# Substitutions in a nanobody against a bacterial protein

The target is a bacterial pyridoxamine 5'-phosphate oxidase N-terminal domain-containing protein.

Target sequence: MDGIPQQAKLKLESQRNIWLATTRPNNRPHLVPVWFAWYHGKIYVCVEPGSVKARNIERLAEVVLALEEGVHPVICEGKAAAVPPPWPEALSVIFKQKYDWEISIDTQYTRLLEITPQKWLVW

Starting nanobody (the binder), numbered sequentially rather than by an antibody scheme: QLQLVESGGGLVQAGGSMRLSCAASGSISNRYMGWHRQAPGKQRELVAAIFGSNTDYDDSVKGRFTISRDNTKNTVYLQMNSLKVEDTAVYYCARLEPGNYYSADYWGQGTQVTVSS

The predicted pose of the binder on its target:
């Protein structure tokens, strides 16, 4: 059980963008919005392998994710890992339903990251 | 590989109008599309973006420029009205990263727009 309020889970299911913070090799922050899926208590992001966010995570897997709203924030401190193929079919369904995006056949965004939450900041 | 081809640029008098087109070689539905411009000596900047029916504009062009798309033709347009000399730039069509409309994953070659006084 992820231990967060149902309202926070509903936001993770429905909101389209989440901000992803990663650490560059020079220890400076990198922060970008991404599309994501909430599934079985974890957050999934499909990325381009050569992107800054992907390279940063390959070096240092600790990340922070935040939904857009600051008054009732949903913030996840977590650890990212690549999901080896074949990817769970349920994730393809979620990305298709949420974004009309076929991640399983995408030839550019070929890395699926699984973020395991370590700490939530939700109020 | 997605390719983006801009057309419609050229020379126009200040106060005039011009429409830019961007033809995509593949589907652009459900993606943010954008027009950027780069004036001499300046960094490339976002001018307008579109996703579905949602549009966003740089403050300098609000009320004068309109971005639109025709999904049956895989084409994005930029209607530019009330053109000013300051609008002179190379205009680039872009497909934007999933979830990030300030960062492009594909660019066109660009089309020059020159506004003369």
């Amino acid at each position: 059980m992820d231990g967060i309020p149902q309202q926070a889970k509903l936001k993770l299911e429905s909101q389209r963008n989440i901000w992803l913070a990663t650490t560059r090799p020079n220890n400076r922050p990198h922060l970008v919005p991404v599309w994501f899926a909430w599934y079985h208590g974890k957050i999934y992001v499909c990325v381009e392998p050569g992107s800054v966010k992907a390279r940063n995570i390959e070096r240092l897997a600790e990340v922070v994710l935040a939904l857009e709203e600051g008054v009732h924030p949903v913030i996840c401190e977590g650890k990212a890992a690549a999901v080896p193929p074949p990817w769970p079919e349920a994730l393809s369904v979620i990305f298709k339903q949420k974004y009309d995006w076929e991640i399983s056949i995408d030839t550019q965004y070929t890395r699926l990251l699984e973020i395991t939450p370590q700490k939530w900041l939700v109020w | 590989q997605l390719q983006l081809v801009e057309s419609g640029g050229g020379l126009v008098q200040a106060g005039g109008s011009m429409r830019l087109s961007c033809a995509a070689s593949g589907s652009i539905s459900n993606r943010y599309m954008g027009w950027h411009r780069q004036a001499p000596g300046k960094q490339r900047e976002l001018v307008a973006a579109i996703f579905g029916s949602n549009t966003d504009y740089d403050d300098s062009v609000k009320g004068r420029f309109t971005i639109s798309r025709d999904n049956t033709k895989n084409t994005v347009y930029l209607q530019m009205n009330s053109l000013k000399v300051e609008d002179t730039a190379v205009y680039y069509c872009a497909r934007l990263e999933p979830g990030n409309y300030y960062s492009a994953d594909y660019w066109g070659q660009g089309t020059q727009v020159t506004v003369s006084s």

All structures and outcomes here come from computation, not measurement.

## Trial 1: Phe51→Ile and Asn100→Phe

The starting binder is our template, the best design so far. Its Phe51, in CDR2, rests against target Arg16 and Trp35, and its Asn100, in CDR3, against target Pro33. The model suggests that these substitutions lower affinity, so the template stays. The variant has no reliable pose, leaving the cause open.

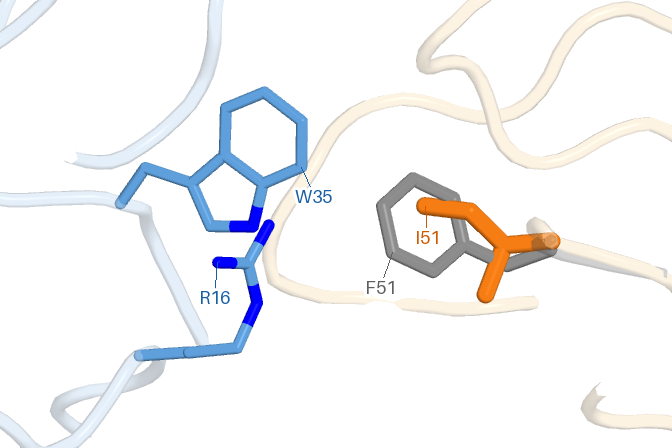
Phe51→Ile overlaid on the template, with the old side chain gray, the new one orange, and target Arg16 and Trp35 blue. The close-ups each come from a single predicted structure, whose polar contacts are dashed; the text goes by what most predictions agree on, which may be fewer bonds.

## Trial 2: Gly99→Ser and Tyr106→Leu

In CDR3, Gly99 makes a backbone hydrogen bond to target Asn17, while Tyr106 grazes target Gln108. In short, binding is likely much worse. No dependable pose emerges. Glycine allows backbone angles that even serine disfavors, which may matter here.

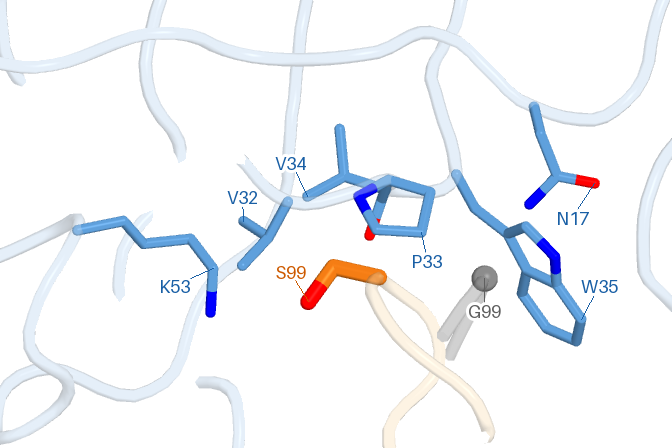
Gly99→Ser overlaid on the template, near target Asn17, Pro33 and Trp35.

## Trial 3: Pro98→Tyr and Gly99→Leu

The binder's Pro98 nestles against target Trp35, Trp101 and Tyr109, beside Gly99's bond to target Asn17. With both replaced, binding is expected to fall sharply. The new contacts are uncertain, but two bulky side chains could crowd a compact turn.

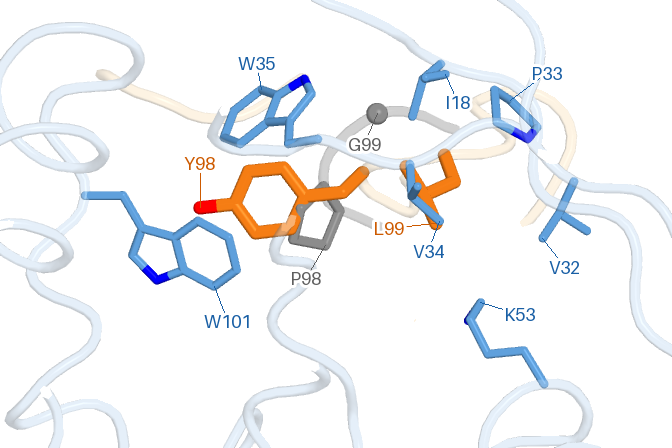
Pro98→Tyr and Gly99→Leu overlaid on the template, near target Trp35 and Trp101.

## Trial 4: Asn100→Leu and Tyr106→Asn

In the template, Asn100 meets target Pro33 and Tyr106 brushes target Gln108. The computed verdict is a loss. Leucine might seem a natural partner for proline's nonpolar ring, but without a trustworthy pose neither substitution can be blamed.

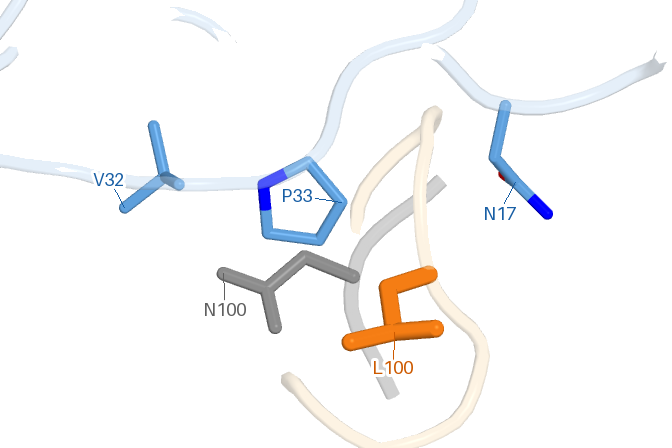
Asn100→Leu with target Asn17, Val32 and Pro33.

## Trial 5: Arg95→Gly and Gly99→Leu

CDR3's Arg95 hydrogen-bonds to target Gln108, as Gly99 does to target Asn17. Predicted engagement is greatly reduced relative to the template. The variant cannot be placed reliably; losing arginine's polar group and relocating the flexible glycine may both contribute.

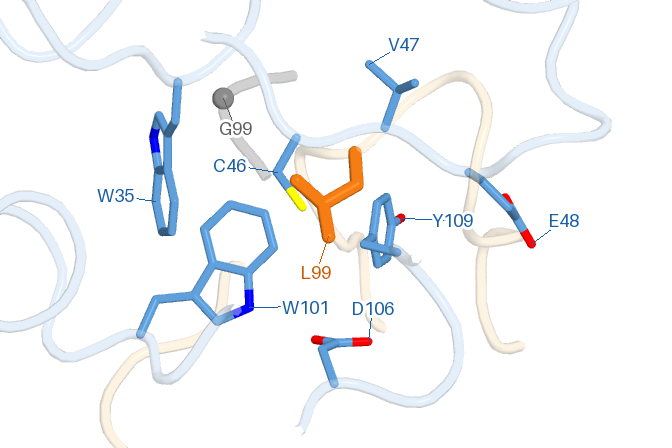
Gly99→Leu overlaid on the template, near target Trp35, Trp101 and Tyr109.

## Trial 6: Asn30→Gln and Phe51→Arg

Asn30, in CDR1, touches target Asp100, and the binder's Phe51 lies against target Arg16 and Trp35. The binder bearing this pair falls far below the template in prediction. Its pose is unresolved, though the new arginine might be repelled by target Arg16.

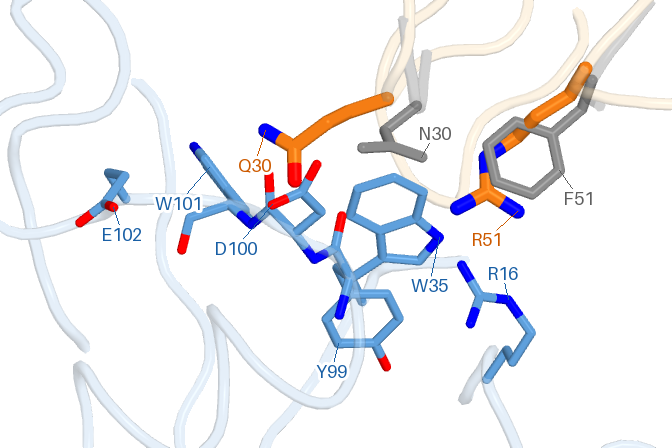
Asn30→Gln and Phe51→Arg overlaid on the template, near target Arg16, Trp35 and Asp100.

## Trial 7: Asn30→Arg and Asn100→Tyr

These binder asparagines contact target Asp100 and Pro33, respectively. The model suggests that replacing them leaves affinity far lower. No convincing pose shows the arginine pairing with the aspartate, and both replacements may simply be too large.

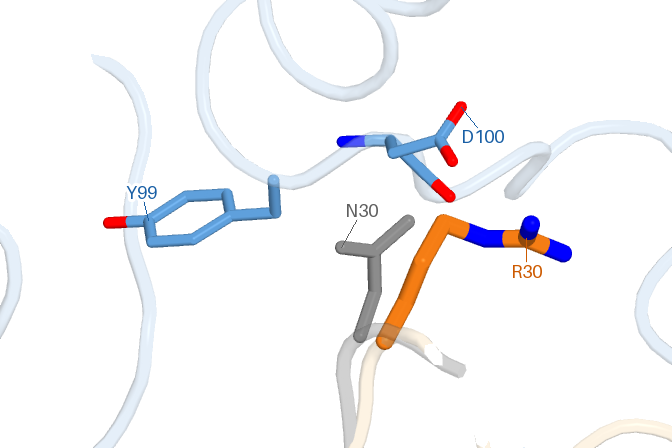
Asn30→Arg overlaid on the template, near target Tyr99 and Asp100.

## Trial 8: Glu97→Asp and Asn100→His

In CDR3, Glu97 forms a salt bridge with Lys53 on a target helix, and Asn100 touches target Pro33. The short version is likely worse binding. The geometry is uncertain, but aspartate, one carbon shorter, may struggle to reach the lysine.

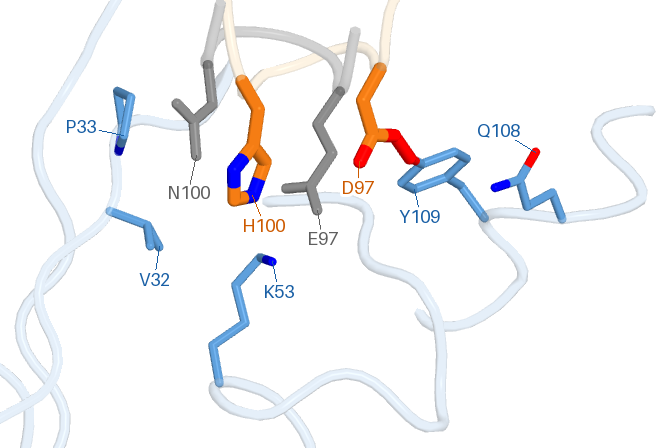
Glu97→Asp and Asn100→His with target Pro33 and Lys53.

## Trial 9: Pro98→Phe and Gly99→Phe

The template's Pro98 sits among the target's aromatic rings, with Gly99 bonded to target Asn17. If both become phenylalanine, predicted binding drops steeply. No clear pose results. An aromatic patch does not necessarily have room for more rings.

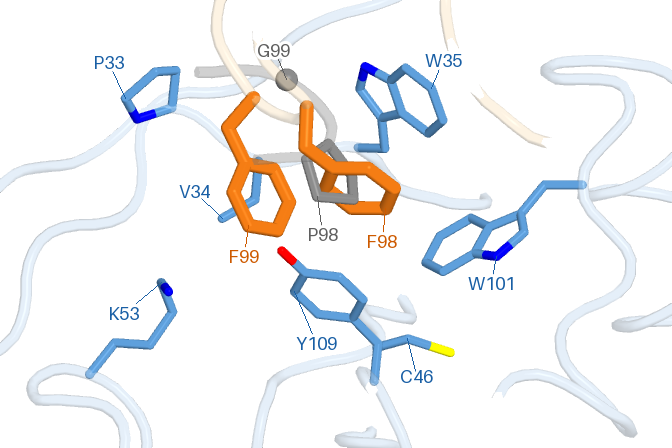
Pro98→Phe and Gly99→Phe with target Trp35, Trp101 and Tyr109.

## Trial 10: Glu97→Trp and Gly99→Val

The binder's Glu97 pairs with target Lys53, and its Gly99 with target Asn17. The modelled verdict is a large loss. New contacts cannot be assigned, but tryptophan cannot make a salt bridge, and branched valine may strain the loop.

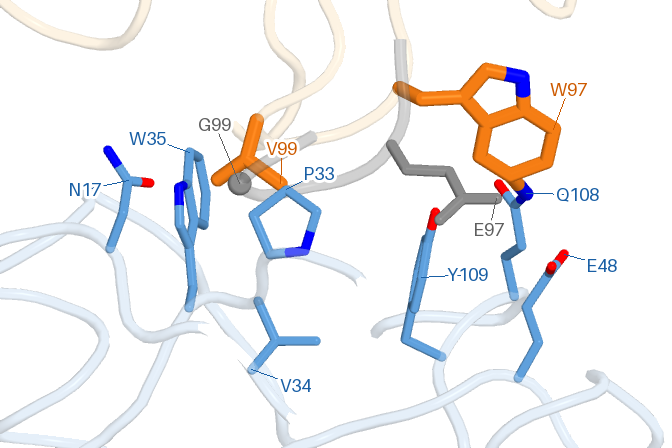
Glu97→Trp and Gly99→Val with target Asn17, Trp35 and Tyr109.

## Trial 11: Pro98→Leu and Gly99→Lys

These binder positions again face the target's aromatic patch and Asn17. Computed engagement is much weaker than the template's. With no settled pose, a reasonable guess is that flexible, longer side chains cannot reproduce the proline-glycine shape.

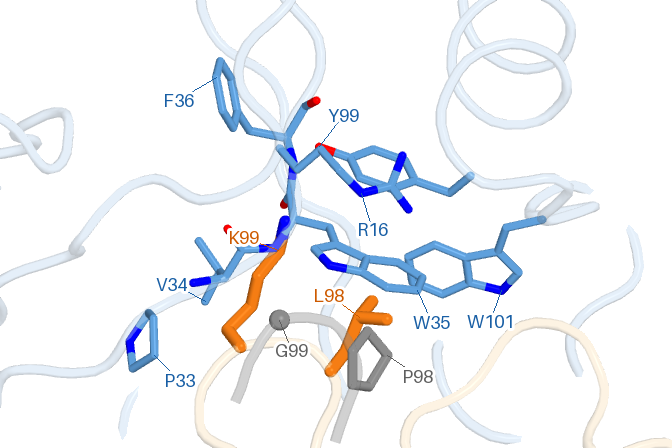
Pro98→Leu and Gly99→Lys overlaid on the template, near target Trp35 and Trp101.

## Trial 12: Gly99→Arg and Asn100→Asp

Opposite charges replace the binder residues that touch target Asn17 and Pro33. This binder is predicted to underperform the template by a wide margin. Its placement is unreliable, and crowding at position 99 is again plausible.

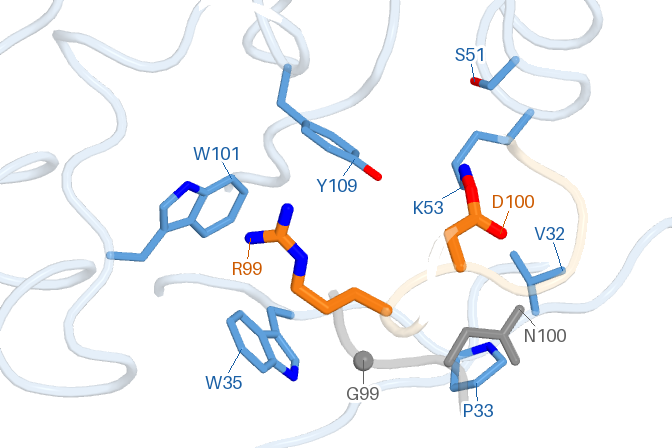
Gly99→Arg and Asn100→Asp with target Pro33, Trp35 and Lys53.

## Trial 13: Phe51→Ile and Asn54→Arg

In CDR2, Phe51 contacts target Arg16 and Trp35, while Asn54 has no consistent partner. The model suggests that this pair leaves affinity far higher, and the variant becomes the template.

Ile51 lies against target Trp35 and Trp101. Arg54 hydrogen-bonds to the target backbone at Gln97 and Lys98 and leans on target Tyr99 and Asp100, despite the like charge of target Arg16 nearby. The binder also gains a hydrogen bond from Ser53 to target Asp100 and a salt bridge from Asp56 to target Arg16.

Arginine may suit the exposed carbonyls at the end of a target helix, while the smaller isoleucine may let CDR2 settle closer. Ile51 also appears in trial 1's loss, with a different partner, so neither substitution earns sole credit.

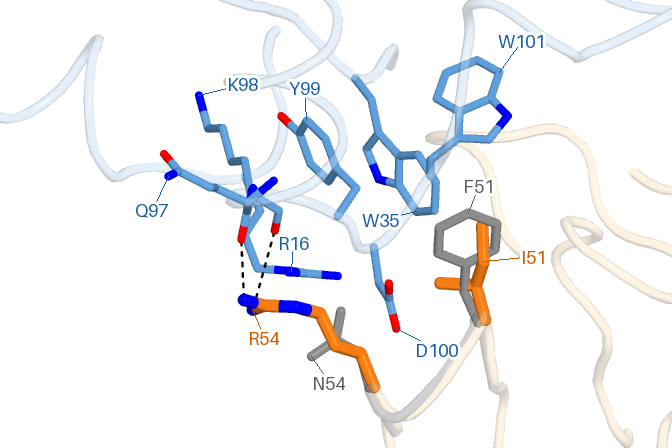
Phe51→Ile and Asn54→Arg with target Arg16, Trp35 and Gln97 through Trp101.

## Trial 14: Asn100→Phe and Tyr102→Gly

In CDR3, Asn100 touches target Pro33, while Tyr102 makes no lasting contact. In brief, binding is likely much worse.

Phe100 still meets target Pro33, and the binder's Asp105 gains a hydrogen bond to target Tyr109. However, binder Asn30, Ile51 and Arg54 lose their packing against target Glu102, Trp101 and Tyr99, respectively. A change in CDR3 apparently disturbs how the other loops sit.

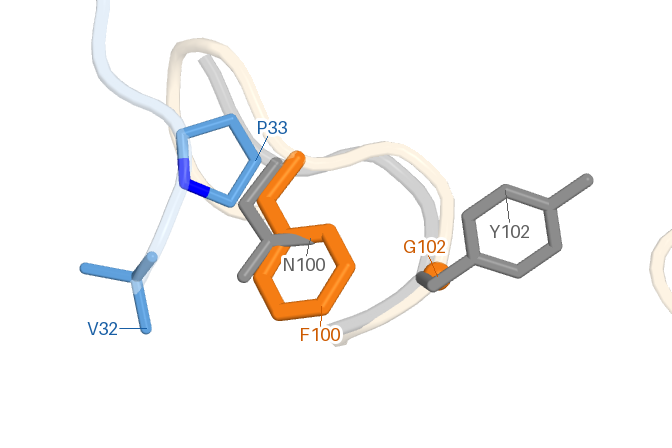
Asn100→Phe and Tyr102→Gly with target Val32 and Pro33.

## Trial 15: Asp56→Glu and Asn100→Phe

The template's Asp56 forms the salt bridge with target Arg16, and its Asn100 meets target Pro33. If both are replaced, binding is expected to drop substantially. No pose is dependable; the longer acid could misalign the bridge, or phenylalanine could fit poorly.

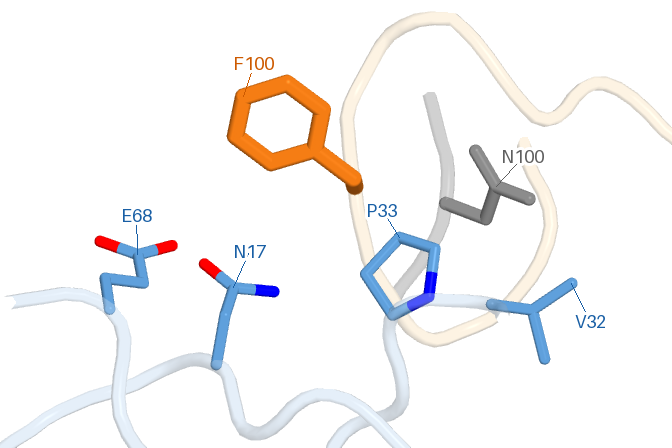
Asn100→Phe with target Asn17, Val32, Pro33 and Glu68.

## Trial 16: Ser29→Ile and Tyr101→Pro

Neither Ser29 in CDR1 nor Tyr101 in CDR3 consistently touches the target. The computed verdict is a gain, and both substitutions join the template.

The new residues make no stable contact either. Elsewhere, binder Arg31 gains a hydrogen bond to target Thr107, while binder Gly99 loses its bond to target Asn17. The benefit is probably indirect, perhaps through loop shape or stiffness.

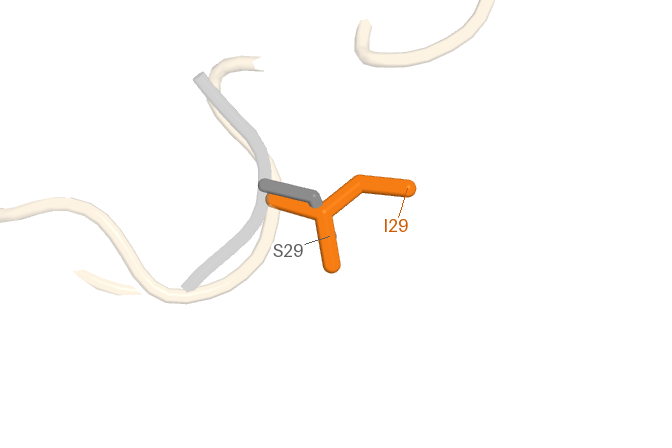
Ser29→Ile, with no target residue close enough to draw.

## Trial 17: Asn30→Met and Gly99→Leu

The binder's Asn30 now rests on target Glu102 and hydrogen-bonds to its backbone. Gly99 only skims target Asn17, Pro33, Val34 and Trp35. Predicted engagement is sharply reduced, and the pose is uncertain. Methionine lacks asparagine's hydrogen-bonding amide, and glycine may matter more for its size and flexibility than for its former bond.

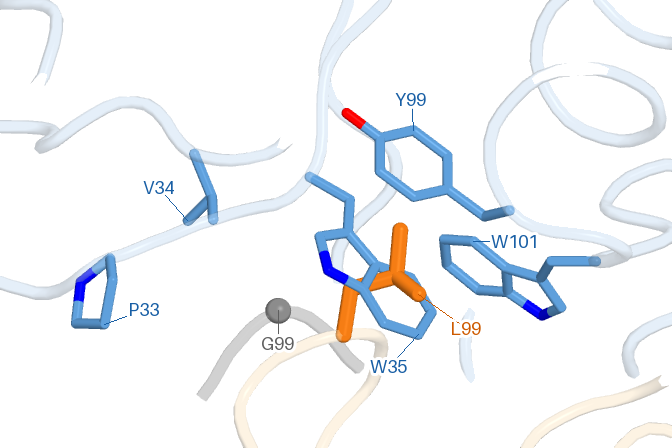
Gly99→Leu overlaid on the template, near target Pro33, Val34 and Trp35.

## Trial 18: Arg54→Gly and Asp56→Asn

In CDR2, Arg54 lies against target Tyr99 and Asp100, while Asp56 pairs with target Arg16. In the model, this binder greatly underperforms the template.

Neither new residue holds a contact, and the pose shifts. Binder Asn30 moves from target Glu102 to Asp100, Arg31 loses a salt bridge with target Asp106, and Glu97 approaches the like-charged target Glu48. Together, the replaced residues appear to anchor the binder's orientation.

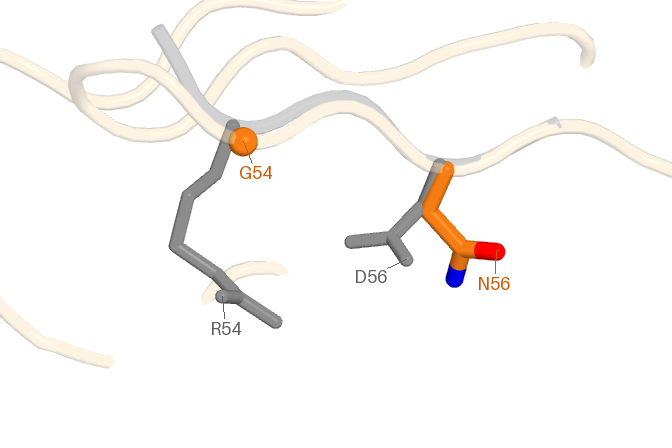
Arg54→Gly and Asp56→Asn, with no target residue close enough to draw.

## The resulting design

The best design, from trial 16, carries Ser29→Ile, Phe51→Ile, Asn54→Arg and Tyr101→Pro. It has a confidently modelled interface and is predicted to bind far better than the start.

Final sequence: QLQLVESGGGLVQAGGSMRLSCAASGSIINRYMGWHRQAPGKQRELVAAIIGSRTDYDDSVKGRFTISRDNTKNTVYLQMNSLKVEDTAVYYCARLEPGNPYSADYWGQGTQVTVSS

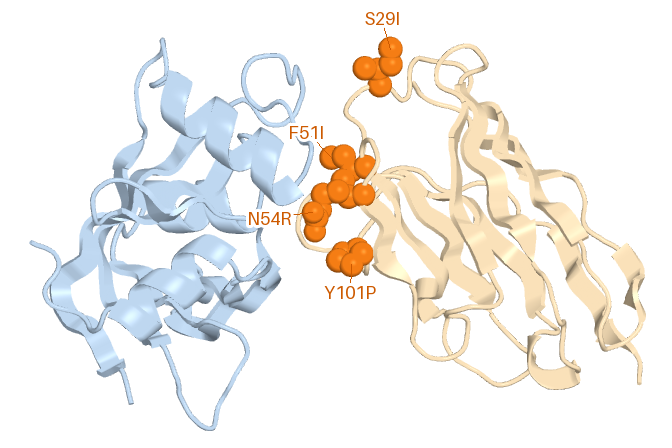
The final complex, with the target pale blue, the binder pale orange and the changed side chains as orange spheres.

## What this target wants

The predictions favor compact nonpolar packing on the target's aromatic residues. Binder Pro98 meets target Trp35, Trp101 and Tyr109, Ile51 meets both tryptophans, and Tyr32 adds to the cover on target Trp35.

Around this core, they favor matched charges: binder Asp56 with target Arg16, Glu97 with target Lys53, and Arg31 with target Asp106. The binder's long Arg54 reaches target Tyr99 and Asp100. Its polar Asn30 and Ser53 hydrogen-bond to target Glu102 and Asp100, respectively, and its Arg95 and Asp105 to target Gln108. Binder Ile29 and Pro101 are favored as a pair, without direct contact.

The predictions argue against replacing the binder's Pro98, Gly99 or Asn100, or altering the acids at 56 and 97. Every variant with a side chain at position 99 fares far worse in the model. Because substitutions always come in pairs, these are recurring patterns rather than isolated effects.